Mutating a minibinder against a DUF7352 protein

The target was a DUF7352 domain-containing protein from Mesorhizobium.

Target sequence: MGDKLNTIWKFKLSHEAAQSIKVPREYSFLSIGLDRDDHRCIWLMVNADAPPVQLEIIKVATGDRPVPHLGDYLGTISQDGNIWHYFTGPGHAGNTRTSFHYHTRSNG

Starting minibinder: MEIESSVEFSEENRRALQQLMQRLAERGLEGLAPRFLEEFTEFVAQTSKDGNFSEEELERFFEEFLAS

Backbone model:
């Protein structure tokens, strides 16, 4: 008995253009941004009892061409005059574990 | 590198969170989601009995968050 996704975990991100983090294999993406201490973080709703898997996260600077095989868009972080766009890696494209269904319009 | 939360969510609370996150996005406020998630976690920890909160408590939390 138990809920599949039962808690929220925050993971700090490195400064690297590409990184992998260990996350429970059962997770749902919530948000990416700065925490109250200005650390770059990703928030996931997780099943804390699930075994770990690697989640690849890729940072792209504004104006750079995206890597051709990016996964799903996660969000944009603005910090210290820089704007970085974050994606999952290509192995995660369309993966329900990284999808959170809400729509954001870029033009208003 | 992981930061754990000790707050457990019922299925109902998880759905409520997802709906509030959607409401933020519909208002163009997804940039506030990190702060929202930290405050929501505190709200659940402070007011949850048996992992539940009333719809009225949830709406008051959300209204207060938007007003801040």
């Amino acid at each position: 008995m138990g809920d599949k996704l039962n808690t929220i975990w925050k993971f700090k991100l490195s400064h690297e253009a590409a990184q992998s983090i260990k996350v429970p294999r059962e997770y749902s993406f919530l948000s990416i941004g700065l925490d109250r201490d200005d650390h770059r973080c990703i928030w996931l709703m997780v099943n804390a009892d699930a075994p770990p898997v690697q989640l690849e996260i890729i940072k792209v600077a504004t104006g750079d061409r995206p890597v051709p095989h990016l996964g799903d868009y996660l969000g944009t972080i603005s910090q210290d005059g820089n704007i970085w766009h974050y994606f999952t890696g290509p192995g995660h494209a369309g993966n329900t574990r990284t999808s959170f269904h809400y729509h954001t319009r870029s033009n208003g | 590198m992981e930061i754990e939360s000790s707050v457990e969510f019922s299925e109902e609370n998880r759905r409520a969170l997802q709906q509030l996150m959607q409401r933020l996005a519909e208002r163009g406020l997804e940039g506030l989601a990190p702060r929202f998630l930290e405050e929501f976690t505190e709200f659940v920890a402070q007011t949850s009995k048996d992992g539940n909160f009333s719809e009225e408590e949830l709406e008051r939390f959300f209204e207060e968050f938007l007003a801040s």

All structures and effects on binding described here were predicted by computer rather than measured.

The first variant carried Glu2→Lys/Phe9→Glu, and the modelled interface deteriorated sharply, leaving no reliable placement for the binder. In the starting template, Glu2 of the binder's N-terminal loop lay against target Phe11, while Phe9 made a backbone hydrogen bond with target Asn6 and packed against Thr7, Ile8 and Met45. Putting a charge into that largely nonpolar patch was plausibly costly, although neither mutation was tested alone.

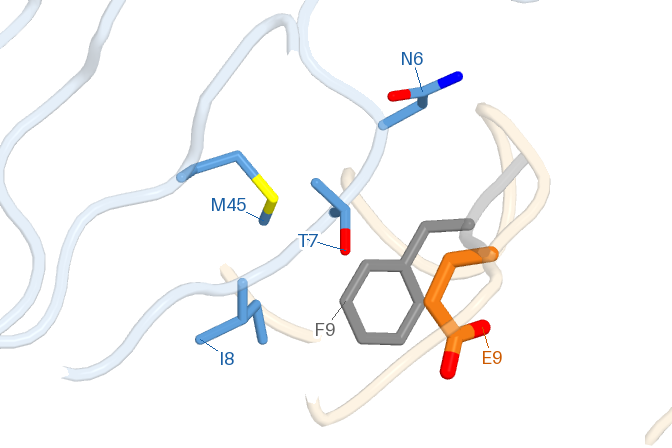
Phe9→Glu, with the old side chain in gray, the new one in orange, and target Asn6, Thr7, Ile8 and Met45 in blue. These views use one predicted model apiece and draw its polar contacts as dashes; the description keeps to bonds found in a majority of the models.

With Glu8→Arg, the modelled interface improved. The loop glutamate had only grazed target Asn6, whereas arginine rested against it and formed a salt bridge with target Asp49. Its length and positive charge probably both helped. This variant became the template.

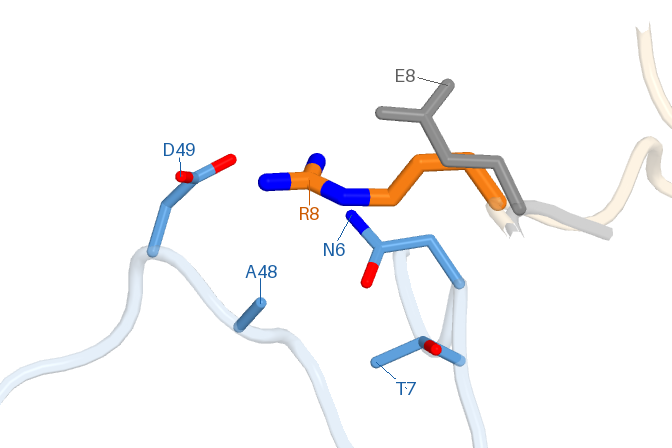
Glu8→Arg beside target Asn6 and Asp49.

Glu2→Tyr left the modelled interface essentially unchanged. A salt bridge to target Lys12 gave way to packing against target Trp9 and Phe11, perhaps an even trade of charge pairing for aromatic contact. The template was kept.

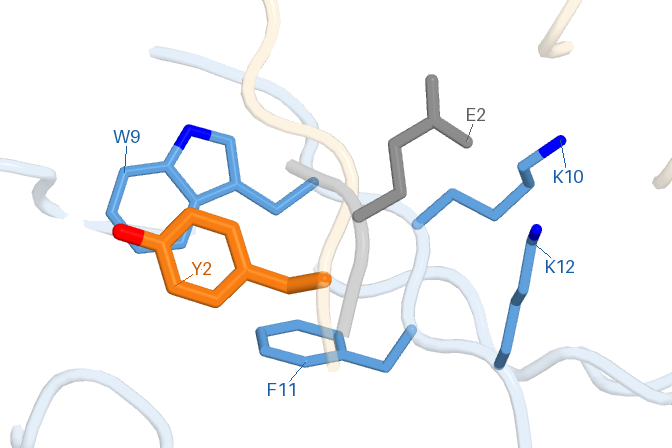
Glu2→Tyr near target Trp9, Phe11 and Lys12.

At the binder's tip, Met1→Asp made little difference to the modelled interface and was not retained. Methionine had leaned on target Phe11, while aspartate only brushed Phe11 and Lys22, suggesting that this terminal contact contributed little.

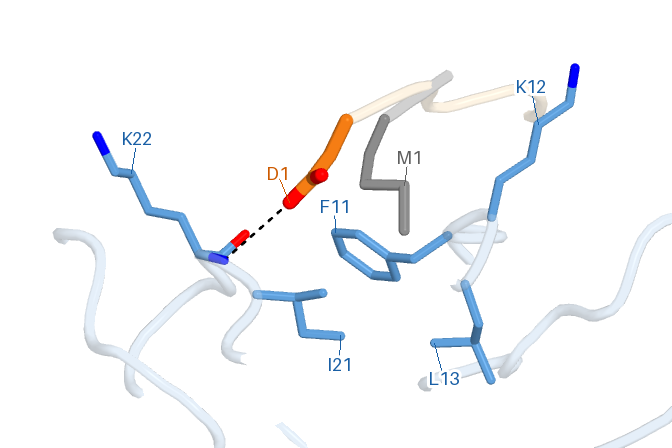
Met1→Asp near target Phe11 and Lys22.

After Pro34→Val in the binder's second helix, the modelled interface deteriorated, so proline stayed. Both residues sat against target Gly33 and Trp43, and those contacts did not explain the result. Binder Glu38 did lose its salt bridge to target Lys10, possibly through a shift of the helix.

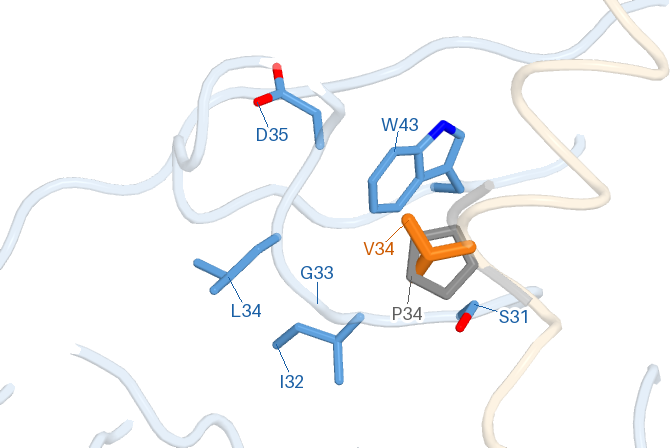
Pro34→Val beside target Gly33 and Trp43.

Leu37→Met, in the same helix, made the modelled interface deteriorate severely and was discarded. Leucine had nestled against target Leu30 and Trp43, but with methionine the binder could not be placed with confidence. Both are hydrophobic, so leucine's branched shape seemed to matter.

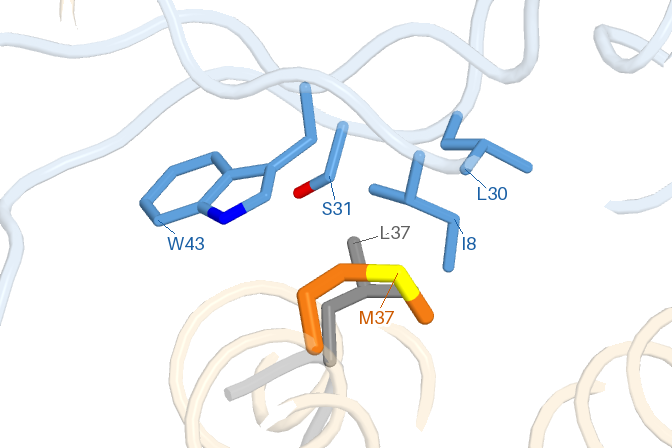
Leu37→Met beside target Leu30 and Trp43.

The next variant combined Met1→Asn/Met21→Arg/Ala33→Leu/Glu38→Asp, and its modelled interface deteriorated. Asn1 lost the packing against target Phe11. Arg21, in the first helix, kept contact with target Leu30 and hydrogen-bonded to its backbone. In the second helix, Leu33 reached target Ser31, and Asp38 kept the salt bridge to target Lys10 but exchanged the one to Arg36 for a hydrogen bond to its backbone. No single mutation could be blamed, and none was adopted.

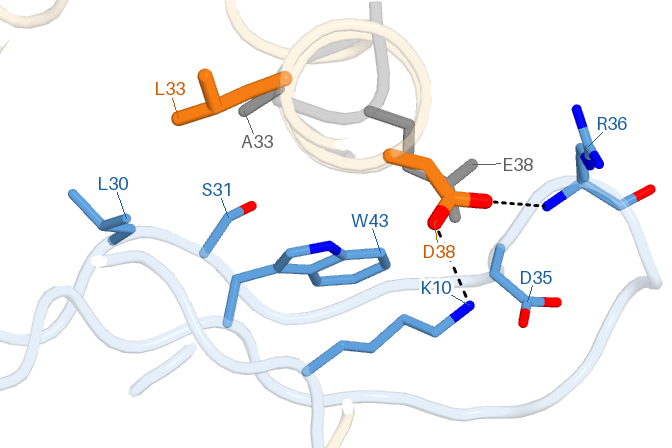
Glu38→Asp and Ala33→Leu among target Lys10, Ser31, Arg36 and Trp43.

With Leu37→Ala, the modelled interface deteriorated greatly, and no dependable bound arrangement emerged. A methyl group was presumably too small to fill leucine's place against target Leu30 and Trp43. The template stood.

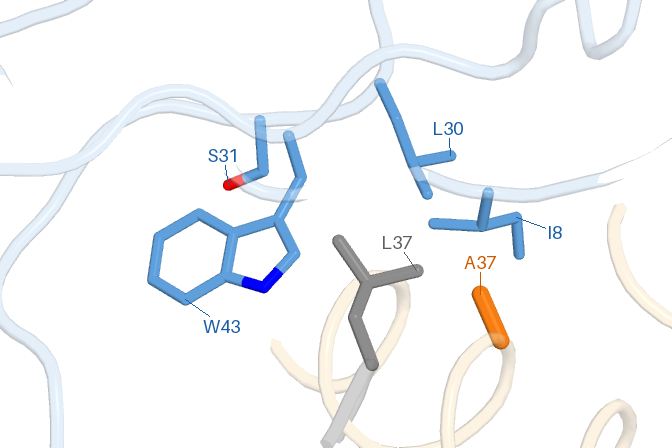
Leu37→Ala beside target Leu30 and Trp43.

Ser5→Gln/Gln18→Glu improved the modelled interface and gave a new template. In the loop, Gln5 lay against target Trp9, which serine had scarcely reached. Binder Glu2 and Glu4 gained backbone hydrogen bonds with target Lys12 and Lys10, and the backbone of Ser6 bonded to target Thr7, suggesting closer pairing with the target strand. In the first helix, Gln18 had lacked any lasting contact, and Glu18 merely skimmed target Met45 and Ser99. The mutations were not separated here.

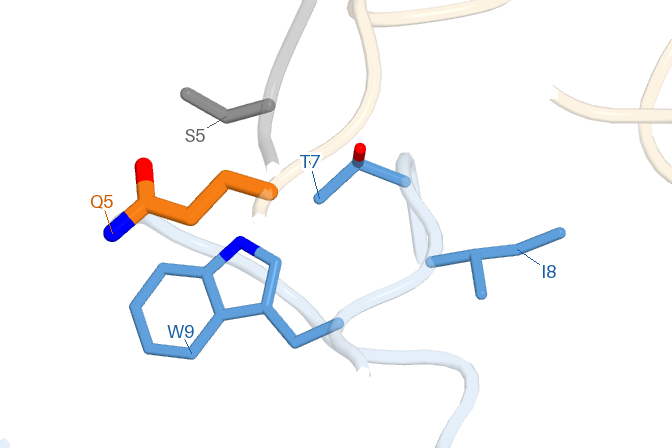
Ser5→Gln alongside target Thr7, Ile8 and Trp9.

Met21→Gln caused a large deterioration of the modelled interface and was dropped. Methionine had touched target Leu30 and Phe100, but glutamine kept only Phe100, probably because a polar amide suited this greasy patch poorly. Farther away, the loop's backbone bonds to target Lys10 and Lys12 disappeared, although binder Glu11 gained a salt bridge with target Lys4.

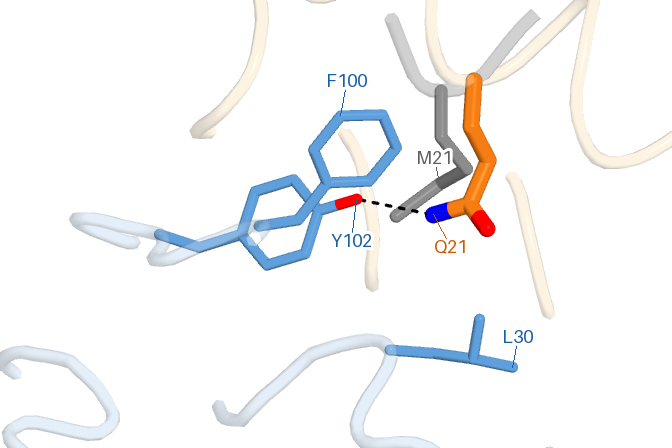
Met21→Gln near target Leu30, Phe100 and Tyr102.

When Ile3→Pro/Ala33→Phe/Glu38→Asp/Glu39→Asp were introduced together, the modelled interface improved, and all were carried forward. Pro3 preserved the packing against target Trp9 and Phe11. Phe33 reached target Tyr102, where alanine had only grazed Ser31. Asp38 kept the salt bridge to target Lys10 and hydrogen-bonded to Trp43, while Asp39 took over the bridge to target Arg36. The binder's first helix also gained contacts with target Phe100, Tyr102 and His103, though Glu2 let go of target Lys12. Added aromatic packing and rearranged charge pairs may both have helped, but the credit belonged to the set.

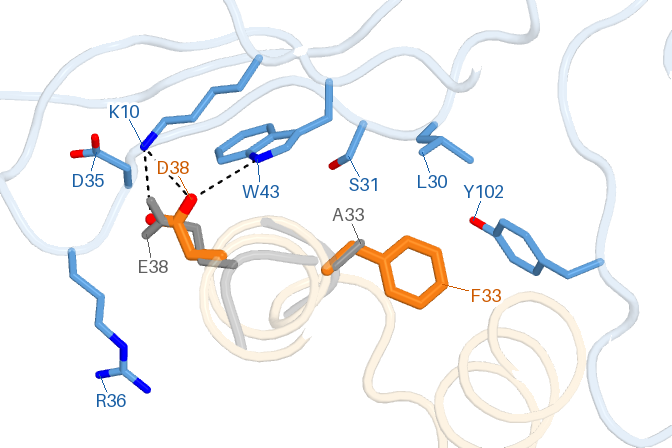
Glu38→Asp and Ala33→Phe among target Lys10, Arg36, Trp43 and Tyr102.

Under Glu4→Leu/Gln5→His/Arg14→Tyr/Gln22→Phe, the modelled interface deteriorated, and the template was kept. Leu4 retained the backbone bond to target Lys10 but could not form the salt bridge, and His5 contacted target Lys10 instead of Trp9. In the first helix, Tyr14 held target Met45 but lost Asp3 and Leu5, while Phe22 gave up glutamine's contacts with target Tyr102 and His103. Any of these losses could have contributed.

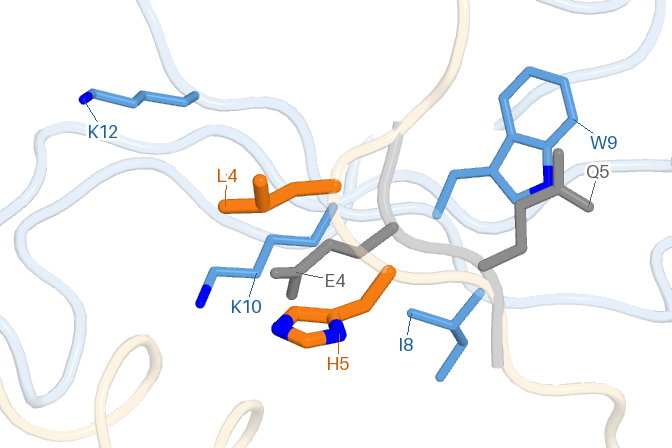
Glu4→Leu and Gln5→His alongside target Trp9 and Lys10.

Leu37→Lys brought a steep deterioration of the modelled interface, with no trustworthy placement of the binder, and was rejected. A charge was probably unwelcome against target Leu30 and Trp43. Together with methionine and alanine, lysine suggested that this site required leucine's shape and size as well as its nonpolar character.

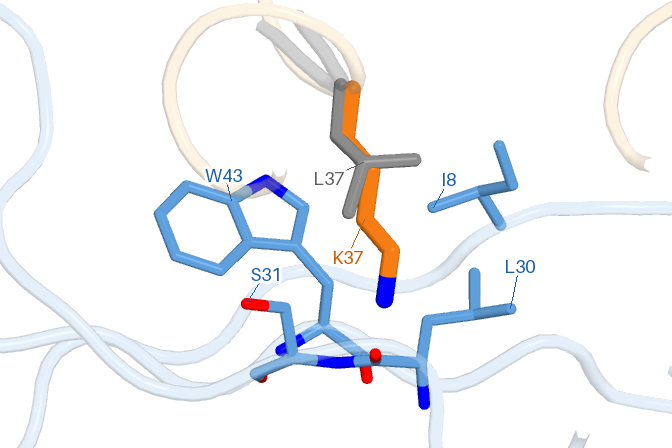
Leu37→Lys, laid onto the template's pose, beside target Leu30 and Trp43.

Following Arg8→Trp, the modelled interface deteriorated drastically. Tryptophan lay against target Asn6 but lost the salt bridge to Asp49, and binder Gln22 and Ala25 lost contact with target Tyr102. Bulk apparently could not replace positive charge, so arginine remained.

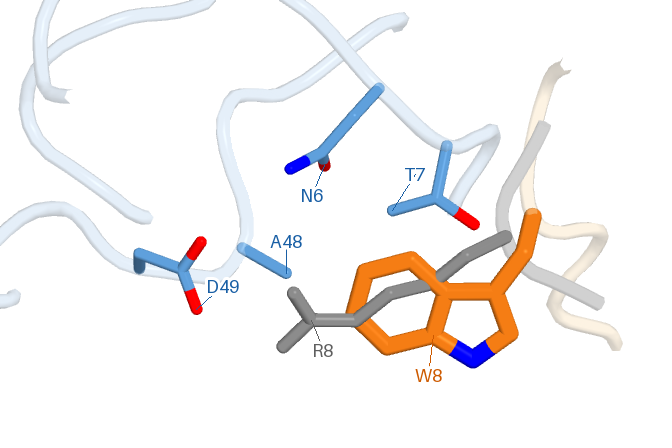
Arg8→Trp beside target Asn6 and Asp49.

With Ala25→Tyr in the first helix, the modelled interface held about level. Tyrosine kept alanine's contact with target Tyr102 and added Arg105, but the extra reach brought no evident benefit and the mutation was not kept.

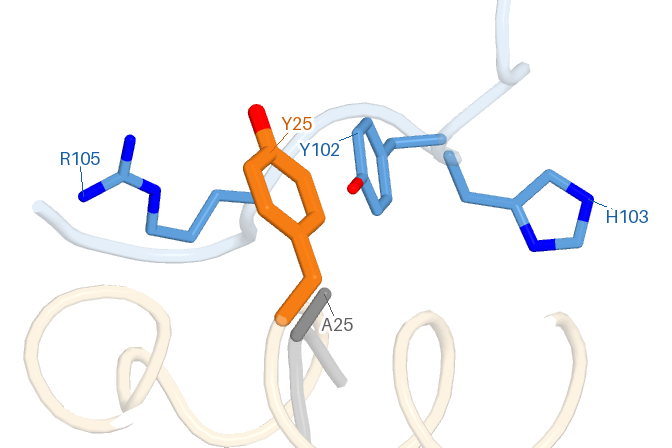
Ala25→Tyr near target Tyr102 and Arg105.

Glu18→Gln, a return to the starting residue, improved the modelled interface and was retained. Glutamine stayed against target Phe100 and added a hydrogen bond to the backbone of His101, plausibly because an amide can donate a hydrogen bond where a carboxylate cannot. Elsewhere, binder Asp38 gained packing against target Lys10 and Trp43, while Glu4 lost its salt bridge to target Lys10. The result hinted that Gln5 had driven the earlier paired gain, though the template had since changed.

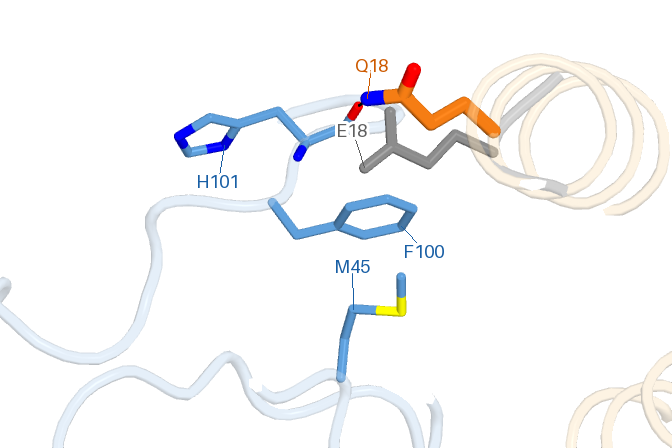
Glu18→Gln near target Met45, Phe100 and His101.

This last variant was the best overall, with a confidently modelled interface that had improved greatly over the start.

Final minibinder: MEPEQSVRFSEENRRALQQLMQRLAERGLEGLFPRFLDDFTEFVAQTSKDGNFSEEELERFFEEFLAS

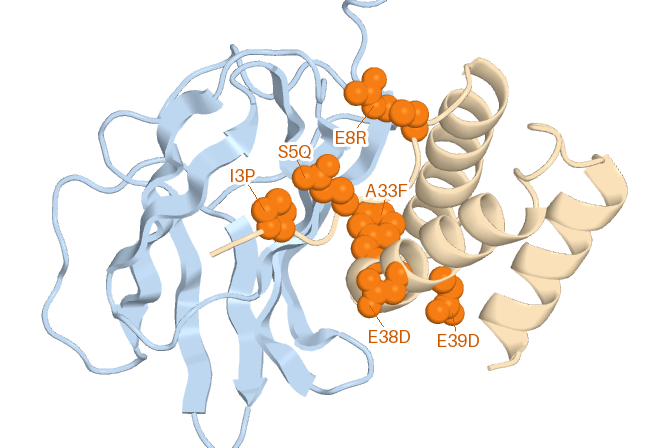
The final complex, with the target in pale blue, the binder in pale orange and the side chains that differ from the start as orange spheres.

Overall, the predictions favored a binder whose N-terminal loop paired through its backbone with target Asn6, Ile8 and Lys10. Along that loop, they favored Gln5 against target Trp9, a positive Arg8 facing target Asp49, and probably an aromatic Phe9 against target Ile8 and Met45. In the helices, they favored well-fitted nonpolar side chains: Leu37 on target Leu30 and Trp43, Met21 on target Leu30, and Pro34 on target Gly33 and Trp43. A neutral amide at binder position 18 suited the backbone of target His101. As part of a group, an aromatic Phe33 suited target Tyr102, and acidic Asp38 and Asp39 suited target Lys10 and Arg36.

The predictions argued against reshaping, shrinking or charging binder Leu37, making Met21 polar, exchanging Pro34 for valine, or removing the positive charge at position 8. The single mutations tried at binder positions 1, 2 and 25 made little predicted difference.